Mutating a nanobody against a Pseudomonas peptidase

The target is a peptidase from Pseudomonas, possibly just one domain of it: MRRIQPNQELSRKLEIIGSKLELAANDALGQAKEYQGAELIEVLKLITKLYEDVARLKVISEELKQRDCED

The binder starts as this nanobody, numbered sequentially rather than by an antibody scheme: QVQLVESGGGLVQAGGSLRLSCAASGSLSTFPTIGWYRQAPGKQRELVAVILDGDKKAYADSVEGRSTISSDNAKNTVYLQLSSLKPEDTAVYYCNAQRLRPAGSPDDSQYWGQGTQVTVSS

Every structure and binding outcome here is computed rather than measured.

1. The first candidate changes the binder's Val50 to Leu and Leu52 to Thr, both in CDR2. Val50 rests on the target's Leu40 and Leu44, and Leu52 on its Ala32, Lys33 and Leu40. Probably, the pair leaves the binder holding on far less tightly. No reliable placement emerges, perhaps because one mutation crowds this greasy patch while the other uncovers it.

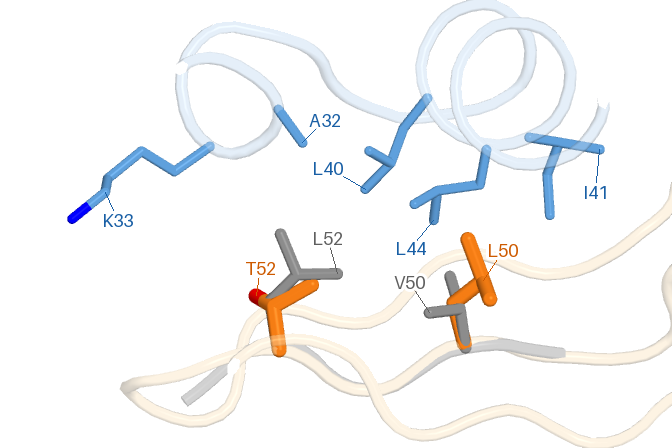
Val50 to Leu and Leu52 to Thr, overlaid on the earlier pose near target Leu40 and Leu44, with old side chains gray, new ones orange and target residues blue. The close-ups each come from a single predicted structure, whose polar contacts are dashed; only those that persist from model to model count as bonds in the text.

2. Next come Thr33 to His in CDR1 and Leu100 to Lys in CDR3. Both original residues touch the target's Leu29, with Thr33 also reaching its Leu44 and Leu100 its Asn26. The predicted verdict is a step back from the working design. His33 keeps only Leu29, and Lys100 only Asn26. A bulky ring and a charge may be poor company for the target's leucines.

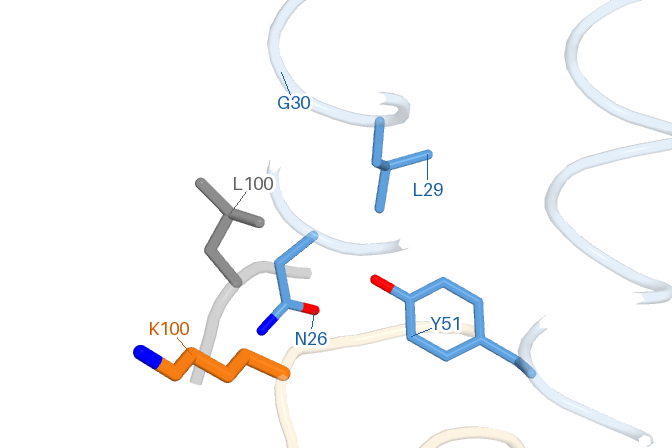
Leu100 to Lys, with target Asn26, Leu29, Gly30 and Tyr51.

3. This candidate takes Asp53 to Val in CDR2 and Ser109 to Tyr in CDR3. Asp53 grazes the target's Lys33, while Ser109 hydrogen-bonds to its Glu22 and touches its Tyr51. With these mutations, affinity will probably fall. Val53 has no lasting partner, but Tyr109 keeps the serine's contacts and adds packing against target Glu22 and Asn26, so the contacts don't explain the decline.

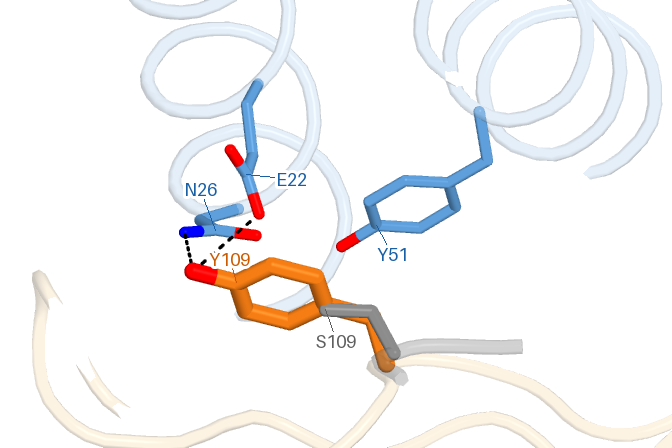
Ser109 to Tyr, with target Glu22, Asn26 and Tyr51.

4. CDR2 now gets Leu52 to Gly and Ala58 to Pro. Leu52 covers the target's Ala32, Lys33 and Leu40, and Ala58 nestles against its Gly37, Leu40 and Ile41. The binder probably grips much more weakly, and the model cannot settle on a pose. Glycine removes a hydrophobic side chain and proline may distort the backbone, so either could be responsible.

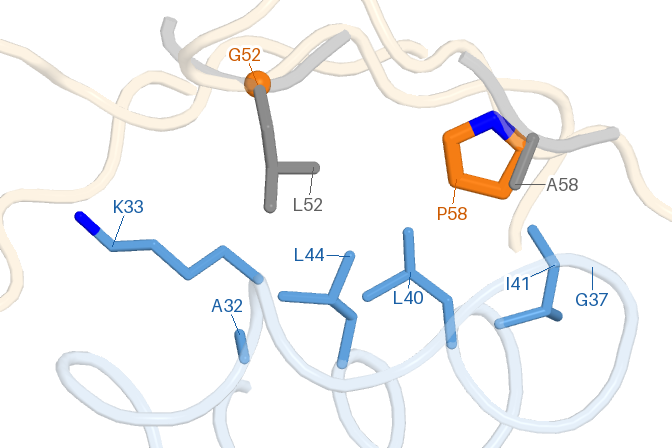
Leu52 to Gly and Ala58 to Pro, overlaid on the earlier pose near target Ala32, Gly37, Leu40 and Ile41.

5. Here the mutations are Thr33 to Glu and, in CDR3, Gln98 to Pro. Thr33 lies against the target's Leu29 and Leu44, while Gln98 touches its Leu29 and hydrogen-bonds to its Thr48. The prediction is a large regression, again without a dependable pose. Burying an acid among leucines is likely costly, and proline could disturb the base of the loop.

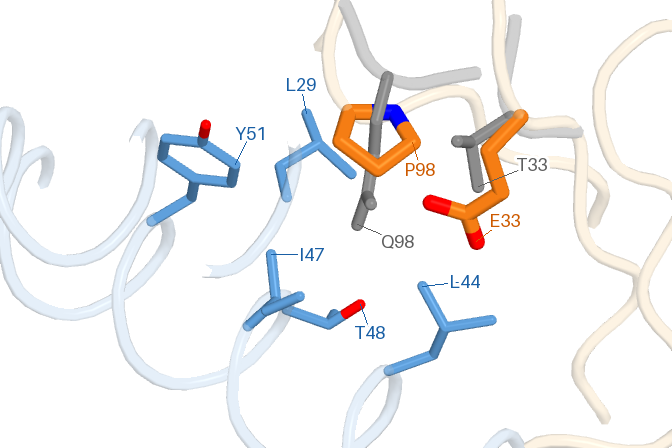
Thr33 to Glu and Gln98 to Pro, overlaid on the earlier pose near target Leu29, Leu44 and Thr48.

6. This candidate pairs Lys56 to Gln in CDR2 with Gln98 to Leu. Lys56 hydrogen-bonds to the target's backbone at Lys33 and Tyr35 and touches its Leu40, while Gln98 meets its Leu29 and Thr48. Affinity will probably rise, and this becomes the working design. Gln56 keeps just the Tyr35 bond. Leu98 gives up the Thr48 bond but spans target Leu29 and Tyr51. Hydrophobic packing there may outweigh the lost polar contacts, which include two to the target's Glu22, though neither mutation is tested alone.

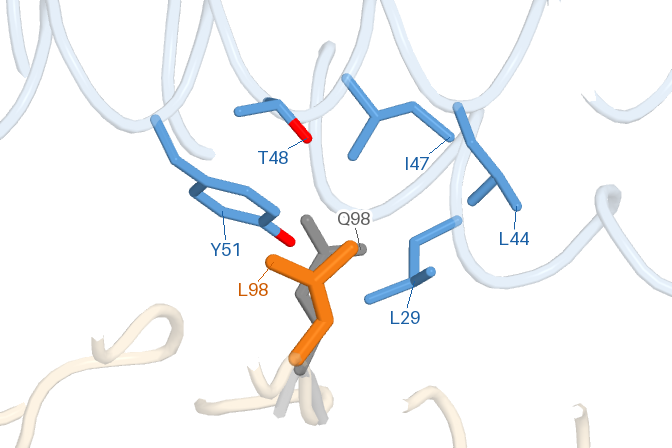
Gln98 to Leu, with target Leu29, Thr48 and Tyr51.

7. Building on that, we have Leu52 to Trp and, in CDR3, Ser105 to Arg. Leu52 sits on the target's Ala32, Lys33 and Leu40, and Ser105 only brushes its Lys58. Probably, the result is a far looser binder. Trp52 reaches target Leu29 but leaves Leu40, while Arg105 merely grazes target Glu22. The binder's Val50, Asp53 and Gln56 each lose a contact too, suggesting that the big ring displaces CDR2.

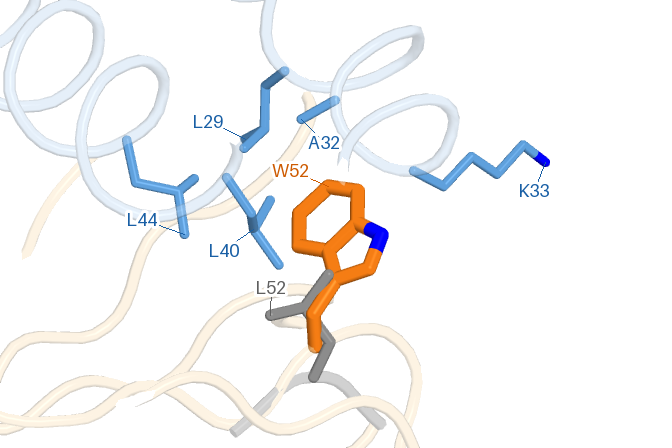
Leu52 to Trp, with target Leu29, Ala32, Lys33 and Leu40.

8. CDR3 receives Asn96 to Arg and Asp108 to Pro. Asn96 just reaches the target's Thr48, and Asp108 has no regular partner. The computed result falls far behind the working design. Pro108 stays out of contact, while Arg96 leans on Thr48 and hydrogen-bonds to it. Meanwhile the binder's framework loses Tyr37's packing against Thr48 and Arg45's salt bridge to target Glu52. The arginine may be crowding out established contacts.

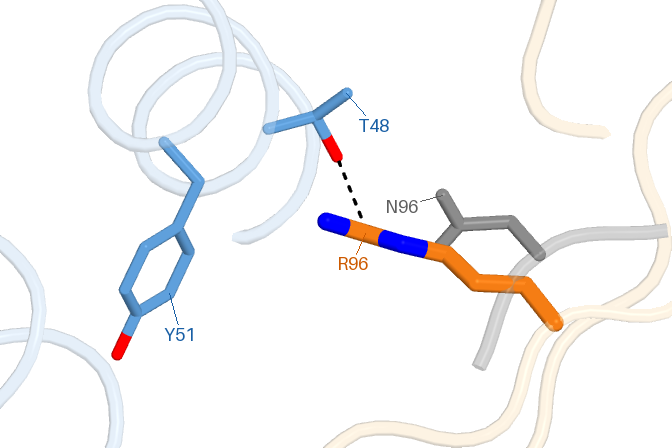
Asn96 to Arg, with target Thr48 and Tyr51.

9. Val50 to Leu returns, now with Ala103 to Gly in CDR3. Val50 touches the target's Leu40 and Leu44, and Ala103 its Glu22 and Leu23. Affinity will probably drop sharply. Leu50 adds target Ile41, but the binder's Leu52 loses Leu40, and Gly103 retains only a faint touch on Leu23. The larger residue may unsettle its neighbor, or the glycine may loosen CDR3.

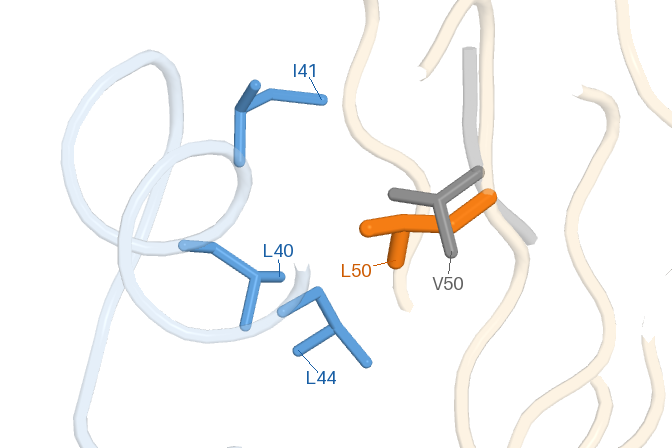
Val50 to Leu, with target Leu40, Ile41 and Leu44.

10. CDR1 takes Pro32 to Ile and Thr33 to Ala. Pro32 makes no lasting contact, and Thr33 by now rests only on the target's Leu44. Probably, these leave the binder holding more tightly, and both are carried forward. Ile32 settles against target Leu29, Ala33 lightly touches Leu29 and Leu44, and the binder's Arg101 regains a salt bridge to target Glu22. Covering an exposed leucine with isoleucine is a plausible source of the gain.

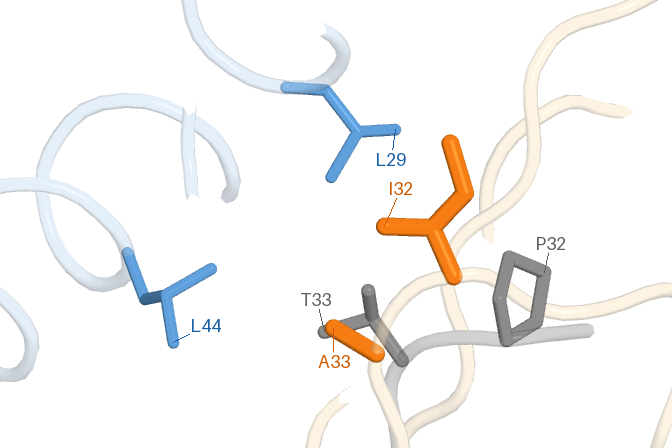
Pro32 to Ile and Thr33 to Ala, with target Leu29 and Leu44.

11. This candidate combines Ala58 to Glu with Asn96 to Arg. Ala58 is tucked against the target's Gly37, Leu40 and Ile41, and Asn96 skims its Thr48. The forecast is a major setback, with no trustworthy arrangement of the complex. Glutamate seems too long and polar for the alanine's niche, but Arg96 has already appeared in one poor candidate, so the cause is uncertain.

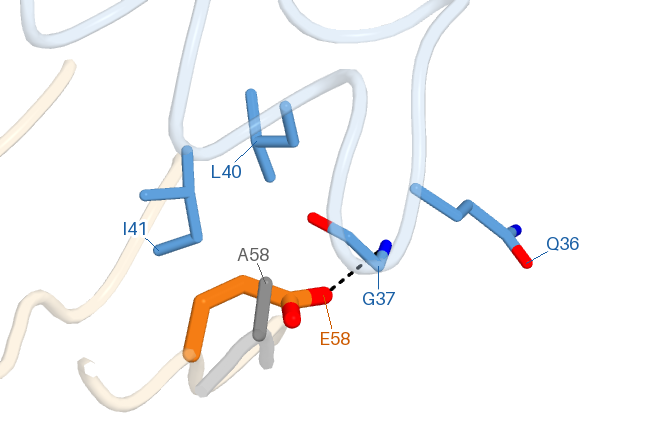
Ala58 to Glu, with target Gln36, Gly37, Leu40 and Ile41.

12. Next are Tyr59 to His in CDR2 and Arg101 to Lys in CDR3. Tyr59 brushes the target's Ile41, while Arg101 pairs with its Glu22 and lies near its like-charged Lys58. Affinity will probably stay about the same, and neither mutation is kept. His59 still brushes Ile41, and Lys101 only grazes target Asn26. Losing the salt bridge may be offset by escaping the repulsion.

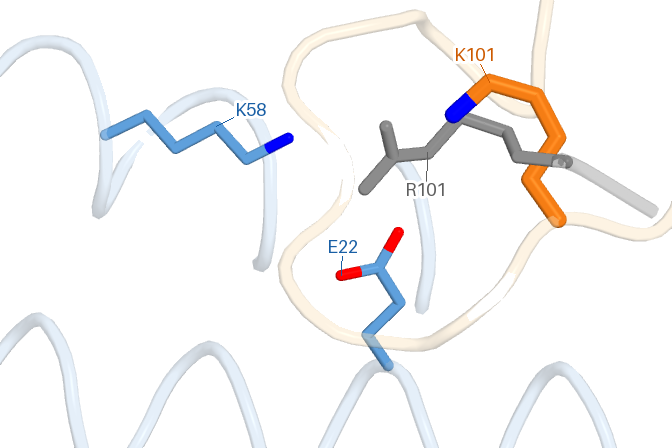
Arg101 to Lys, with target Glu22 and Lys58.

13. Back in CDR2, the mutations are Leu52 to Ile and Asp53 to Lys. Leu52 contacts the target's Ala32, Lys33 and Leu40, and Asp53 is just within reach of its Lys33. The binder probably holds about as tightly as before, so the working design stands. Lys53 finds no steady partner, and Ile52 keeps only Leu40. A similarly sized hydrophobic residue on that leucine may be enough.

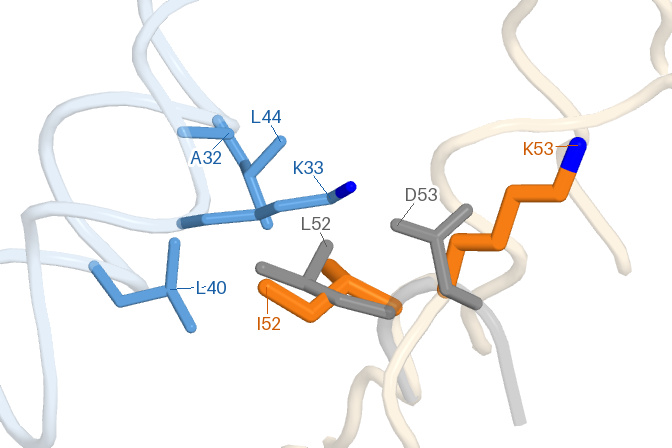
Leu52 to Ile and Asp53 to Lys, with target Ala32, Lys33, Leu40 and Leu44.

14. Now come Asp55 to Gly in CDR2 and Leu100 to Ile. Asp55 has no consistent target contact, while Leu100 lies on the target's Asn26 and Leu29. The prediction is an improvement, and this becomes the working design. Gly55 still has no partner and Ile100 keeps only Asn26, so the contacts don't account for the gain. Glycine might ease the CDR2 turn, but that is a guess.

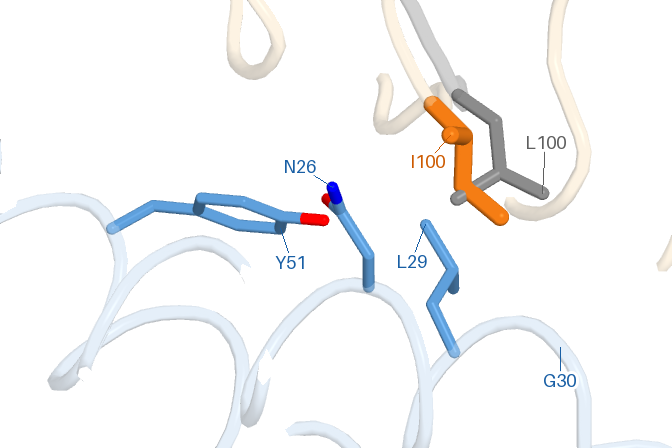
Leu100 to Ile, with target Asn26, Leu29, Gly30 and Tyr51.

15. This candidate changes Ala58 to Thr and Leu98 to Tyr. Ala58 meets the target's Gly37, Leu40 and Ile41, and Leu98 its Leu29 and Tyr51. Affinity will probably fall steeply. Tyr98 adds target Ile47 and a hydrogen bond to Thr48, but Thr58 loses Gly37 and the binder's Val50 slips off Leu40. Extra bulk at either site may keep the surfaces from seating together.

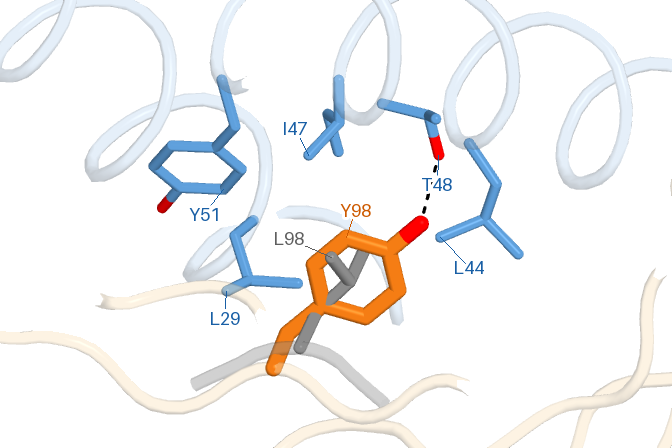
Leu98 to Tyr, with target Leu29, Ile47, Thr48 and Tyr51.

16. CDR3 gets Arg101 to Ser and Gln110 to Lys. Arg101 forms its salt bridge with the target's Glu22, while Gln110 hydrogen-bonds to the target's Thr48 and lies against that residue and Tyr51. Probably, the pair loosens the binder's hold. Ser101 only skims target Glu22 and Asn26, and Lys110 drops out of steady contact. Since candidate 12 tolerates losing the salt bridge, the glutamine looks the likelier loss.

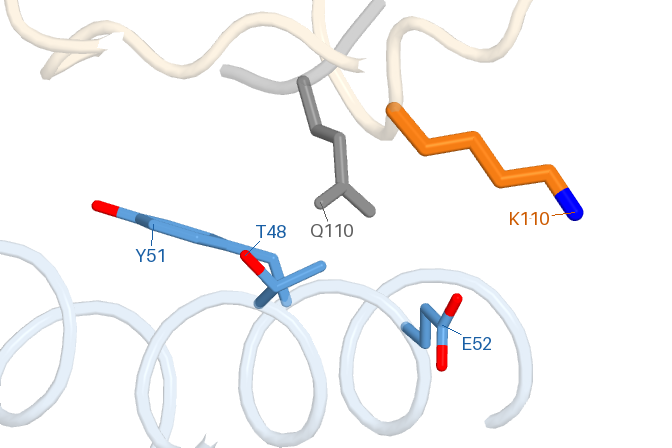
Gln110 to Lys, with target Thr48, Tyr51 and Glu52.

17. Here the mutations are Ala33 to Trp and Ala58 to Tyr. Ala33 lightly touches the target's Leu29 and Leu44, and Ala58 fits against its Gly37, Leu40 and Ile41. The computed outcome is far below the working design. Trp33 rests on Leu44 and Tyr58 keeps only Leu40, while the binder's Val50 loses both of those leucines. The rings probably prop the interface open.

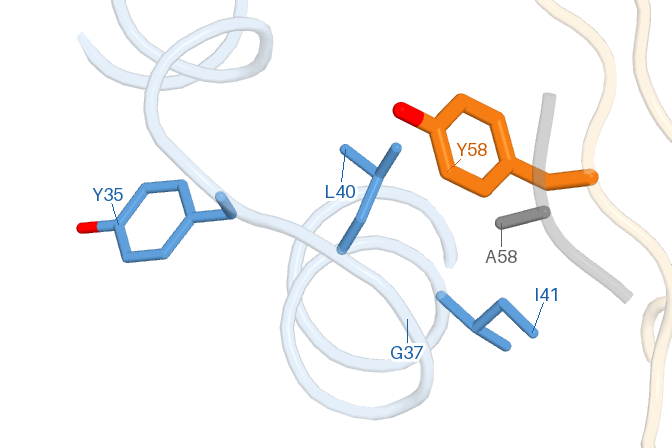
Ala58 to Tyr, with target Tyr35, Gly37, Leu40 and Ile41.

18. This candidate takes Leu52 to Asn and Ser109 to Ala. Leu52 covers the target's Ala32, Lys33 and Leu40, and Ser109 touches its Tyr51. With these changes, affinity will probably decrease. Ala109 keeps the Tyr51 contact, but Asn52 only grazes the leucine's three partners. A polar amide is likely a poor cover for that largely hydrophobic surface.

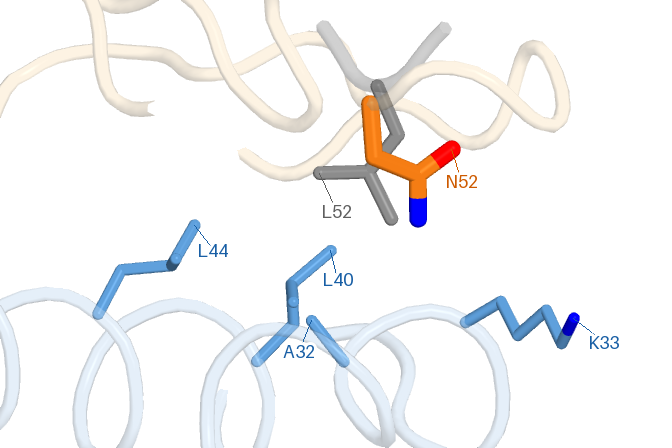
Leu52 to Asn, with target Ala32, Lys33, Leu40 and Leu44.

The best design overall is candidate 14, which carries Pro32 to Ile, Thr33 to Ala, Asp55 to Gly, Lys56 to Gln, Gln98 to Leu and Leu100 to Ile. Its interface is modelled with confidence, and it is predicted to bind far better than the start.

Its sequence is: QVQLVESGGGLVQAGGSLRLSCAASGSLSTFIAIGWYRQAPGKQRELVAVILDGGQKAYADSVEGRSTISSDNAKNTVYLQLSSLKPEDTAVYYCNALRIRPAGSPDDSQYWGQGTQVTVSS

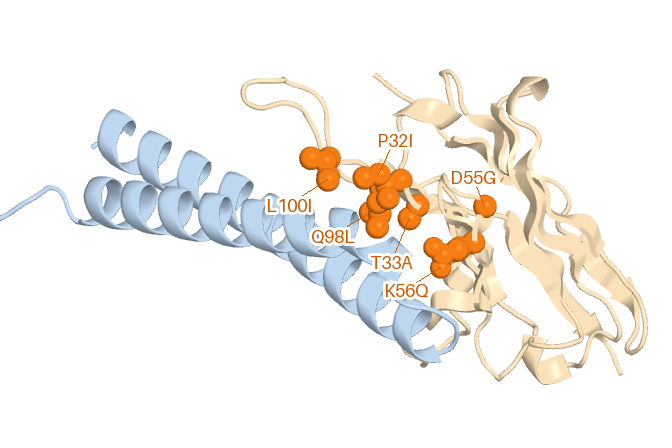
The final complex, with the target pale blue, the binder pale orange and side chains that differ from the start as orange spheres.

So what does this target want? Bearing in mind that every mutation was tested in a pair, the predictions favor modestly sized hydrophobic side chains along its helical face. The binder's Val50, Leu52 (or Ile) and Ala58 cluster around target Leu40, with framework Leu47 on target Ile41 and Lys45. The binder's Ile32 and Leu98 cover target Leu29, with Leu98 also reaching Tyr51, while Ile100 rests on target Asn26.

The favored designs also keep a set of polar contacts: binder Tyr37 and Gln110 bond to target Thr48, which binder Trp112 also touches, Arg45 pairs with target Glu52, and Gln56 bonds to the backbone of target Tyr35. The salt bridge from binder Arg101 to target Glu22 appears more dispensable.

Above all, the predictions favor keeping binder positions 33 and 58 small. They argue against glycine, polar residues or tryptophan at 52, leucine at 50, arginine at 96, proline or tyrosine at 98, and lysine at 110. A larger side chain often adds contacts here, but preserving the fit of its neighbors seems to matter more.